# Designing a minibinder against ribosomal protein uS5

An arginine on one of the target's strands offers a binder both a positive charge to pair with and a long side chain to lean on. Beside it runs a largely hydrophobic surface. The target is small ribosomal subunit protein uS5 from Similichlamydia, possibly just one domain of it. Nothing here is measured: all structures and outcomes are computed predictions.

Target sequence: MSKDKEKGGVQERVLFVGRCSKVVKGGRRFSFFAVVVAGNGDGKVGFAMSKANELSDCIRRGGELAKRNLIEFEREGGTVPHTVRVRWDGTVVMIKPARPGTGLIAGSCVRNILELAGIRDAVAKLYGSNNKSNQVHATFRALKRFRNRRELMQLRKTG

Starting binder, 64 residues: DEFAYLLKELAQAYEQKKLSKEIAYQILEAIREQYREEASKKEFKKDFEEFIKFFKKIKKKLQQ

The predicted pose of the binder on its target:
């Protein structure tokens, strides 16, 4: 009841924060790097990778960009419609449906994305590289692979 | 040490009111996950309130 009243917009979460340096004519310069995800808890979720000279600017920019890059994906109630397995560079992600009440059984990166996307029940596994950028990209690629029954029937026909 | 550097920057940004408490907590949790080995040490096992107290203690020493 009160939960619905408090959720009017897009929430964000910080997945990764780091420092990066670059070589310029004066020597080395440092900036912040962040991976931020955003979602409405109802089937829309996005991410951004941002850089800035100050940590607060990096997070603010990341949040703004993530909220502008929301995607929609196919869901089935509180879970995903079928199993997908995708690769991004050296990272593989698998996401599969689960029964109501199972919860999200996933590493923190995938779990945060699925939570913001509004998925309550799913199992996900990560294989290969522990690179956070690759994990986020792989997860979003997986979300884009979900098809409803109609789309699956179309793929069979054209196959 | 990137862990210590990121914690210092987080605390400074929070103290300067450039971050909400909620966002600062999310950043702290992300840093703890990224640097589990460093975060397992005694001085960093504690909750967010103890992290802020620890930072204020270090800040006082640096200003003297």
């Amino acid at each position: 009841m009160s939960k619905d009243k408090e959720k009017g917009g897009v929430q964000e979460r910080v997945l990764f924060v780091g420092r990066c340096s670059k070589v310029v004519k004066g020597g080395r310069r440092f900036s912040f790097f962040a991976v931020v995800v955003a979602g409405n808890g109802d089937g829309k979720v996005g991410f951004a990778m941002s850089k800035a000279n100050e940590l607060s600017d990096c997070i603010r920019r990341g949040g703004e960009l993530a909220k502008r890059n929301l995607i929609e994906f196919e869901r089935e109630g509180g879970t995903v419609p079928h199993t997908v397995r995708v690769r991004w560079d050296g990272t593989v992600v698998m996401i599969k449906p689960a029964r109501p009440g199972t919860g999200l059984i996933a590493g923190s990166c995938v779990r945060n994305i699925l939570e913001l996307a509004g998925i309550r029940d799913a199992v996900a596994k990560l294989y290969g590289s522990n690179n956070k950028s690759n994990q986020v990209h792989a997860t979003f690629r997986a979300l884009k692979r979900f098809r409803n029954r109609r789309e699956l029937m179309q793929l069979r026909k054209t196959g | 040490d990137e862990f210590a550097y990121l914690l210092k920057e987080l605390a400074q940004a929070y103290e300067q009111k450039k971050l909400s408490k909620e966002i600062a907590y999310q950043i702290l949790e992300a840093i703890r996950e990224q640097y589990r080995e460093e975060a397992s040490k005694k001085e960093f096992k504690k909750d967010f309130e103890e992290f802020i107290k620890f930072f204020k203690k270090i800040k006082k020493k640096l200003q003297q």

The binder meets the target through its first two helices and the loop between them. Each mutant is made from, and compared with, the best design so far. Residues belong to the binder unless marked as the target's.

## Mutations to Met2, Asp5 and Val30

What happens with methionine in place of Glu2, aspartate in place of Tyr5 and valine in place of Ala30? The mutant ranks higher, and all three mutations are carried forward.

In the first helix, Met2 still rests against target Arg19, but the salt bridge passes to Asp5, which gives up tyrosine's contact with target Phe32. In the second helix, Val30 meets target Phe16, whereas alanine met target Val14. Glu9 also gains a backbone hydrogen bond to target Leu55. No single mutation can take the credit.

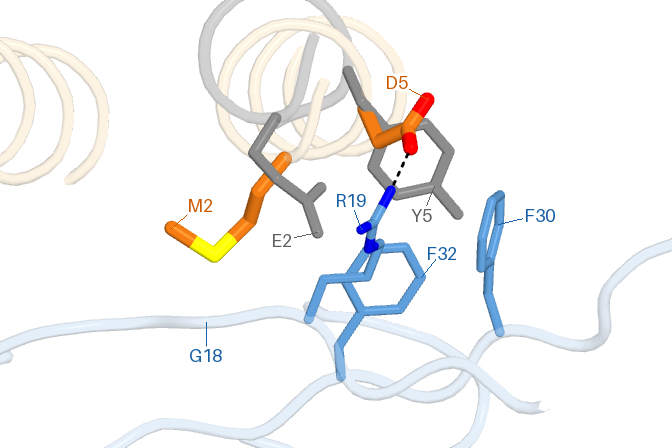
Aspartate in place of Tyr5 and methionine in place of Glu2 near target Arg19 and Phe32, with old side chains gray, new ones orange and target residues blue. Throughout, dashed lines are the polar contacts of just the one model drawn; some don't hold up in repeat predictions, and the text doesn't count them.

## Mutations to Phe2, Asn5 and Arg18

How does the design fare with phenylalanine in place of Met2, asparagine in place of Asp5 and arginine in place of Lys18? The combination is predicted to be very harmful.

No reliable pose emerges. Neutral asparagine cannot keep Asp5's salt bridge to target Arg19, which may matter. The bulkier ring at position 2, or a disturbed pairing between loop residue 18 and target Glu54, could also contribute.

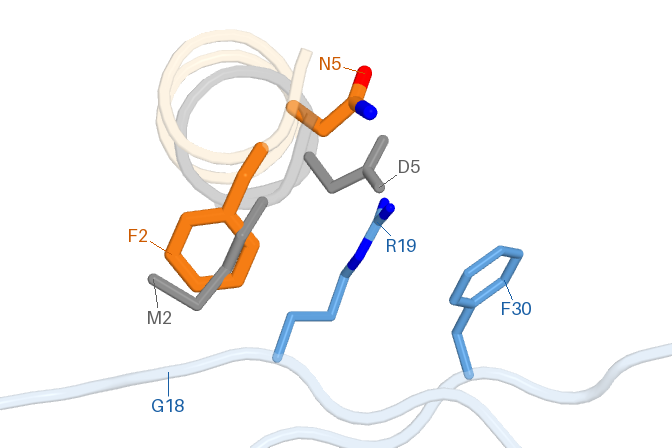
Asparagine in place of Asp5 and phenylalanine in place of Met2, with target Arg19 and Phe30.

## Mutations to Gln9, Arg18 and Glu34

What comes of glutamine in place of Glu9, arginine in place of Lys18 and glutamate in place of Gln34? This mutant ranks far lower.

Gln9 keeps glutamate's contacts. Arg18 pairs with target Glu54 and Asp57 but approaches the like charge of target Arg60. In the second helix, Glu34 loses glutamine's hydrogen bond to the backbone of target Val17, perhaps because it has no amide hydrogen to donate. Glu37's salt bridge to target Lys132 also disappears.

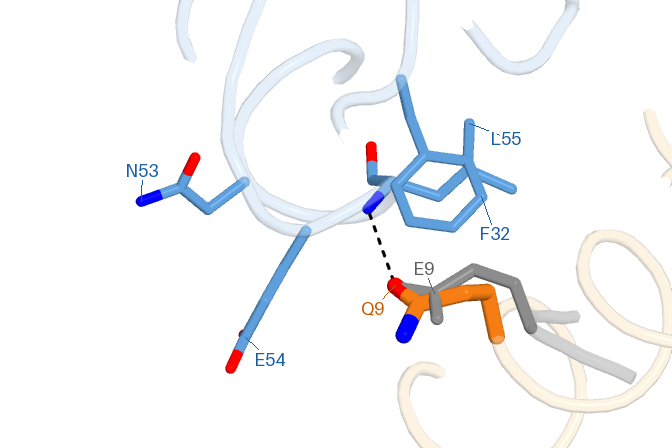
Glutamine in place of Glu9, with target Phe32 and Leu55.

## Mutations to Ala6, Ala18 and Leu37

What about alanine in place of both Leu6 and Lys18, with leucine in place of Glu37? The predicted harm is large.

The binder's placement becomes uncertain. Leu6 had covered target Val17, Gly18 and Phe32, a span probably beyond alanine's reach. The other mutations remove the charges that paired with target Glu54 and Lys132.

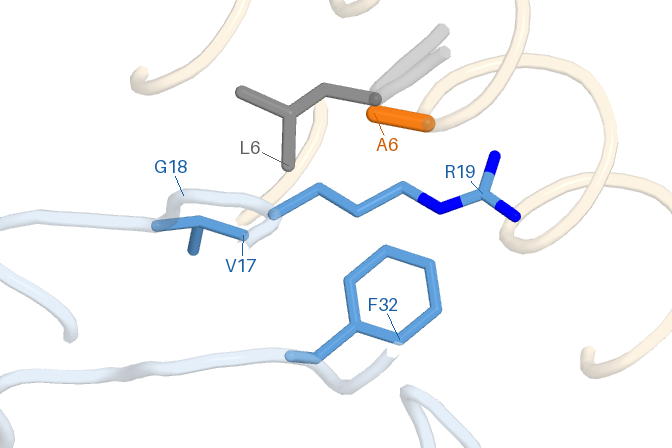
Alanine in place of Leu6, with target Val17, Gly18 and Phe32.

## Mutations to Ile6, Tyr26 and Gln27

Where does the design land with isoleucine in place of Leu6, tyrosine in place of Gln26 and glutamine in place of Ile27? It ranks much lower.

Without a trustworthy pose, only the old contacts offer clues. Gln26 had hydrogen-bonded to the backbone of target Val14, and Ile27 had given target Ile59 a nonpolar partner. Isoleucine at position 6 stays hydrophobic but branches nearer the backbone, possibly altering the fit.

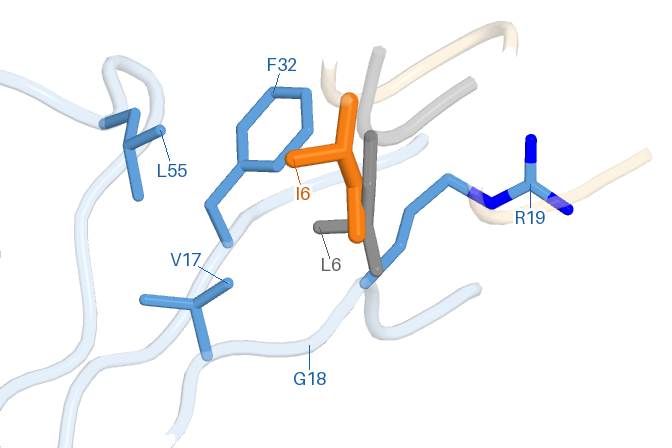
Isoleucine in place of Leu6, with target Val17, Gly18 and Phe32.

## Mutations to Tyr5, Phe30 and Trp31

What follows from tyrosine in place of Asp5, phenylalanine in place of Val30 and tryptophan in place of Ile31? Together they are predicted to be strongly harmful.

The model finds no dependable arrangement. Val30 and Ile31 had lain against target Phe16 and Val17, where large rings may not fit. Tyr5 also removes the charge facing target Arg19.

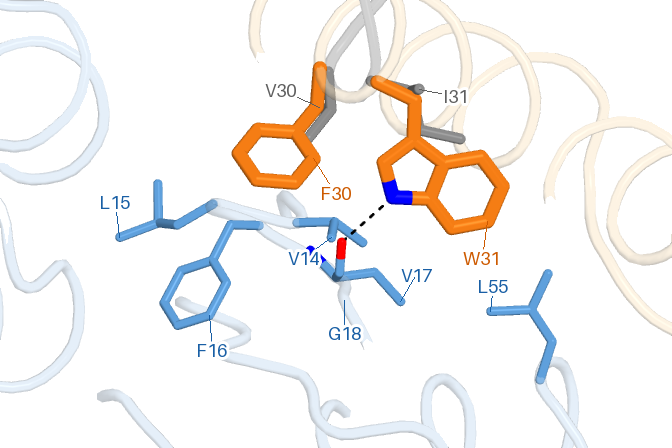
Phenylalanine in place of Val30 and tryptophan in place of Ile31, with target Phe16 and Val17.

## Mutations to Met23, Leu54 and Leu61

What is the effect of methionine in place of Ile23 and leucine in place of both Phe54 and Lys61? The set is predicted to be helpful and joins the best design so far.

Ile23, in the second helix, had no lasting target contact in the preceding design. Flexible, nonpolar Met23 reaches target Ile59, a plausible benefit. The third-helix positions 54 and 61 stay off the interface, though they could contribute through the binder's fold.

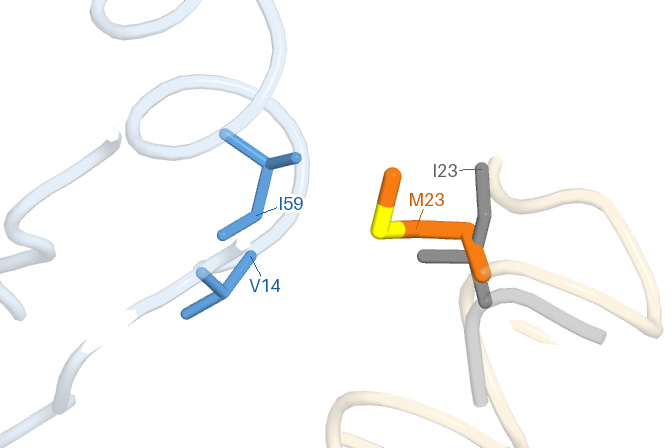
Methionine in place of Ile23, with target Val14 and Ile59.

## Mutations to Ala9, Asn37 and Arg53

How do alanine in place of Glu9, asparagine in place of Glu37 and arginine in place of Lys53 compare? They are predicted to be harmless, but bring no gain and are not kept.

Ala9 still touches target Phe32 and Leu55 without the hydrogen bond, and Asn37 loses the salt bridge to target Lys132. Both polar links therefore seem dispensable here. Position 53 makes no steady contact either way.

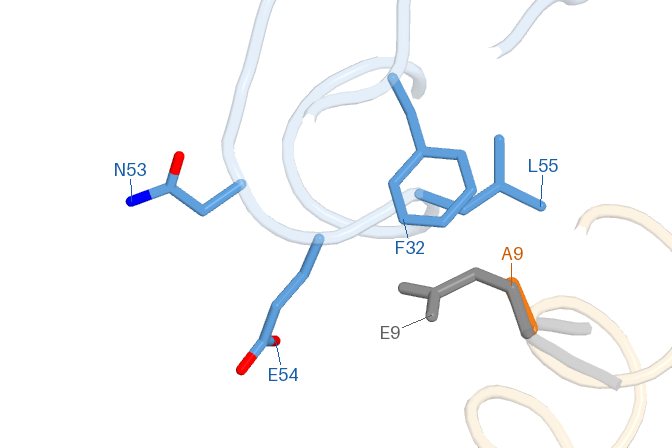
Alanine in place of Glu9, with target Phe32 and Leu55.

## Mutations to Leu9, Arg18 and Val31

What results from leucine in place of Glu9, arginine in place of Lys18 and valine in place of Ile31? The mutant ranks far lower.

Arg18 preserves the salt bridge to target Glu54. However, Leu9 loses touch with target Leu55, the shorter Val31 only grazes target Val17, and Leu6 leaves target Gly18. Looser packing is a possible cause.

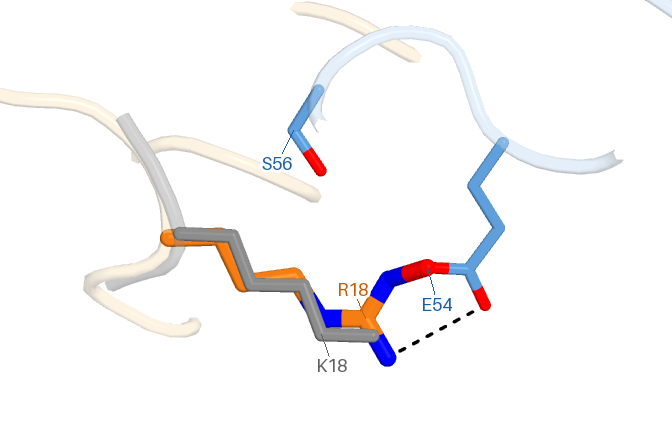
Arginine in place of Lys18, with target Glu54 and Ser56.

## Mutations to Lys9, Arg18 and Val27

And with lysine in place of Glu9, arginine in place of Lys18 and valine in place of Ile27? The ranking is about level, so the best design so far stays.

Arg18 hardly reaches target Glu54, but Lys9 takes over that salt bridge while still touching target Phe32 and Leu55, which may compensate. Val27 keeps the contact with target Ile59 and adds target Val14. Arginine at position 18 is thus tolerated in at least this setting.

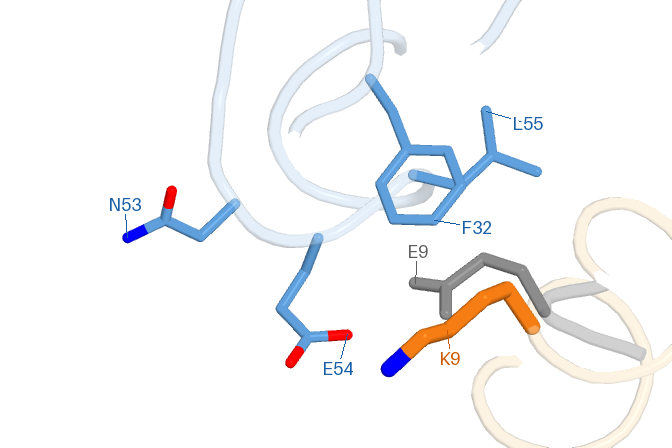
Lysine in place of Glu9, with target Phe32, Glu54 and Leu55.

## Mutations to Glu5, Phe6 and Asp9

What changes with glutamate in place of Asp5, phenylalanine in place of Leu6 and aspartate in place of Glu9? This first-helix mutant ranks lower.

Glu5 and Met2 largely lose target Arg19. Asp9 picks up the salt bridge but lets go of target Leu55, while Phe6 spreads onto both of these target residues. A broader hydrophobic contact and a relocated charge apparently do not make up for the original arrangement.

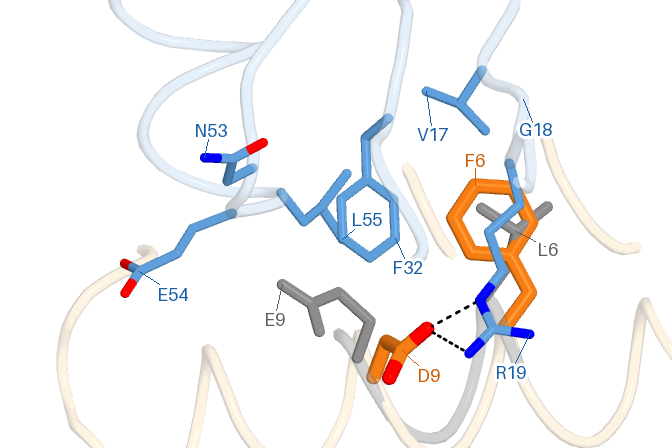
Phenylalanine in place of Leu6 and aspartate in place of Glu9, with target Arg19, Phe32 and Leu55.

## Mutations to Tyr44, Tyr55 and Ile62

What happens with tyrosine in place of both Phe44 and Phe55, and isoleucine in place of Leu62? The mutant ranks higher and becomes the best design so far.

Position 44 lies in a loop and the others in the third helix. None holds a steady target contact before or after, so the contacts do not explain the gain.

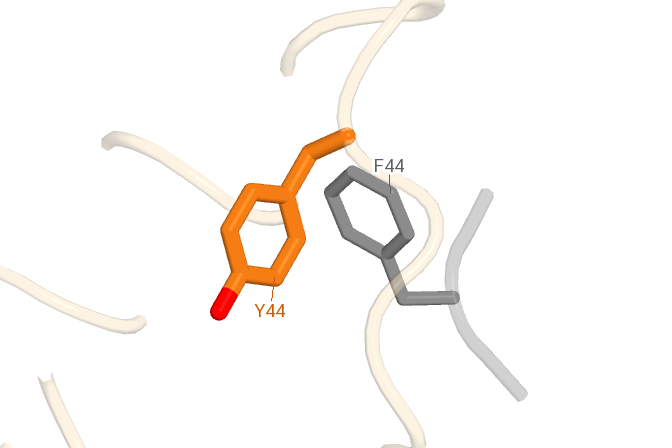
Tyrosine in place of Phe44, with the old binder laid onto the new pose and no target residue close enough to draw.

## Mutations to Arg8, Met25 and Phe35

How does the design respond to arginine in place of Lys8, methionine in place of Tyr25 and phenylalanine in place of Tyr35? The trio is predicted to be harmless, with no advantage, and is set aside.

These positions sit on the two interface helices, but neither old nor new side chains consistently touch the target.

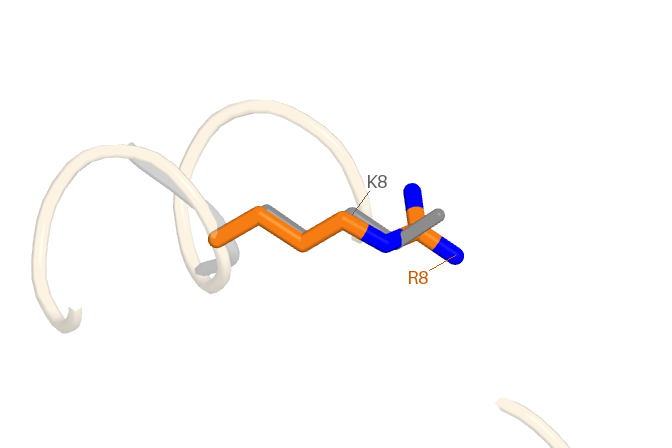
Arginine in place of Lys8, with no target residue near enough to show.

## Mutations to Ala9, Phe14 and Arg53

What comes of alanine in place of Glu9, phenylalanine in place of Tyr14 and arginine in place of Lys53? The ranking barely moves, and the mutations are not kept.

Ala9 again drops the hydrogen bond while staying against target Phe32 and Leu55, suggesting that packing suffices here. Positions 14 and 53 remain off the interface.

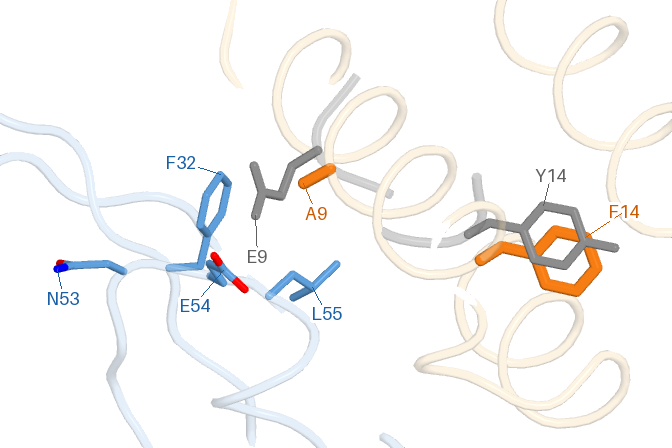
Alanine in place of Glu9 and phenylalanine in place of Tyr14, with target Phe32 and Leu55.

## Mutations to Ile5, Pro18 and Leu37

What about isoleucine in place of Asp5, proline in place of Lys18 and leucine in place of Glu37? These are predicted to be very harmful.

Ile5 lies against target Arg19 and Phe32, and Pro18 against target Ser56, but the salt bridges to target Arg19, Glu54 and Lys132 are gone. Since the last was lost harmlessly before, the others are likelier causes, along with proline's constraint on the loop.

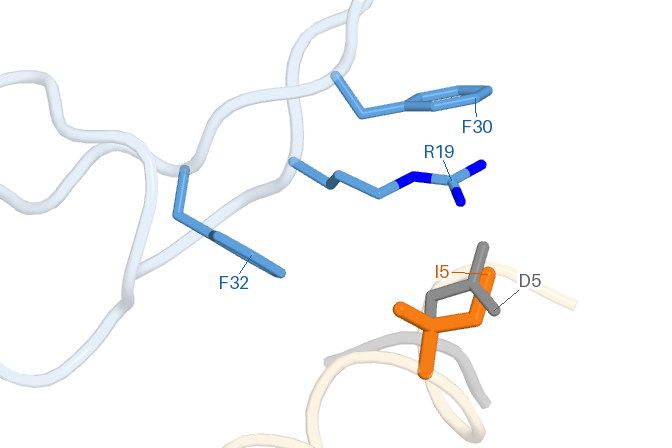
Isoleucine in place of Asp5, with target Arg19 and Phe32.

## Mutations to Met6, Glu19 and Ala30

Where do methionine in place of Leu6, glutamate in place of Leu19 and alanine in place of Val30 leave the design? It ranks much lower.

Met6 loses target Phe32, Ala30 loses target Phe16, and Ile27 slips off target Val14, so thinner hydrophobic packing may be responsible. Glu19 still touches target Ser56 but brings a negative charge to a loop facing acidic target residues.

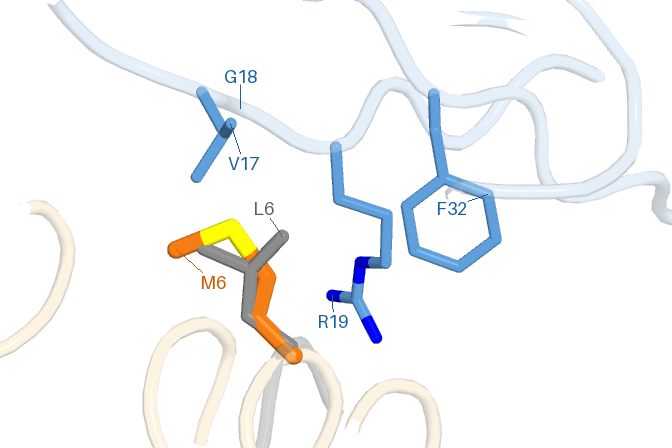
Methionine in place of Leu6, with target Val17, Gly18 and Phe32.

## Mutations to Lys5, Gln18 and Val19

What follows from lysine in place of Asp5, glutamine in place of Lys18 and valine in place of Leu19? The mutant is predicted to be harmful.

Lys5 sets a positive charge beside target Arg19, probably turning attraction into repulsion. Gln18 trades the salt bridge to target Glu54 for a hydrogen bond to target Ser56, which the shorter Val19 no longer reaches.

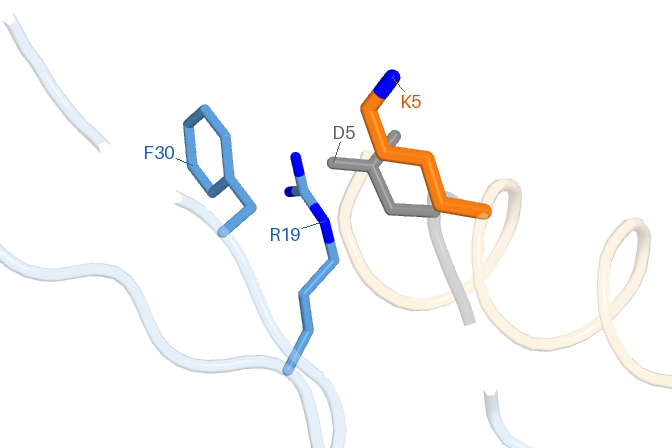
Lysine in place of Asp5, with target Arg19 and Phe30.

## What this target wants from a binder

The best design overall carries Met2, Asp5, Met23, Val30, Tyr44, Leu54, Tyr55, Leu61 and Ile62. It ranks far higher than the start, and its interface is confidently predicted.

Final binder: DMFADLLKELAQAYEQKKLSKEMAYQILEVIREQYREEASKKEYKKDFEEFIKLYKKIKKLIQQ

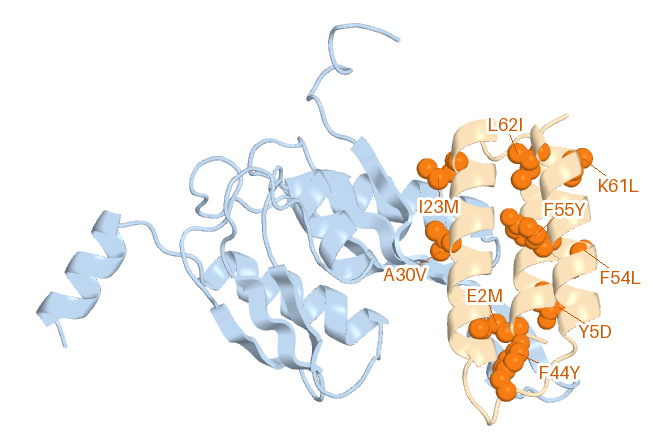
The final complex, with the target pale blue, the binder pale orange and side chains that differ from the start as orange spheres.

Because mutations always come in groups, preferences at single positions are inferences. The predictions favor aspartate at position 5, paired with target Arg19 and flanked by Met2, and a positive charge facing target Glu54, normally Lys18.

Between these charges, they favor medium-sized nonpolar side chains: Leu6 on target Val17, Gly18 and Phe32, Met23 and Ile27 on target Ile59, Val30 on target Phe16, and Ile31 on target Val17. Leu19 rests on target Ser56, while the amides of Gln26 and Gln34 suit the backbone of target Val14 and Val17. There is latitude for alanine or lysine at position 9, valine at 27 and asparagine at 37.

The predictions argue against replacing Asp5 or Leu6, removing the positive charge from position 18, putting an acid at 19 or 34, and either shrinking positions 30 and 31 or filling them with large rings.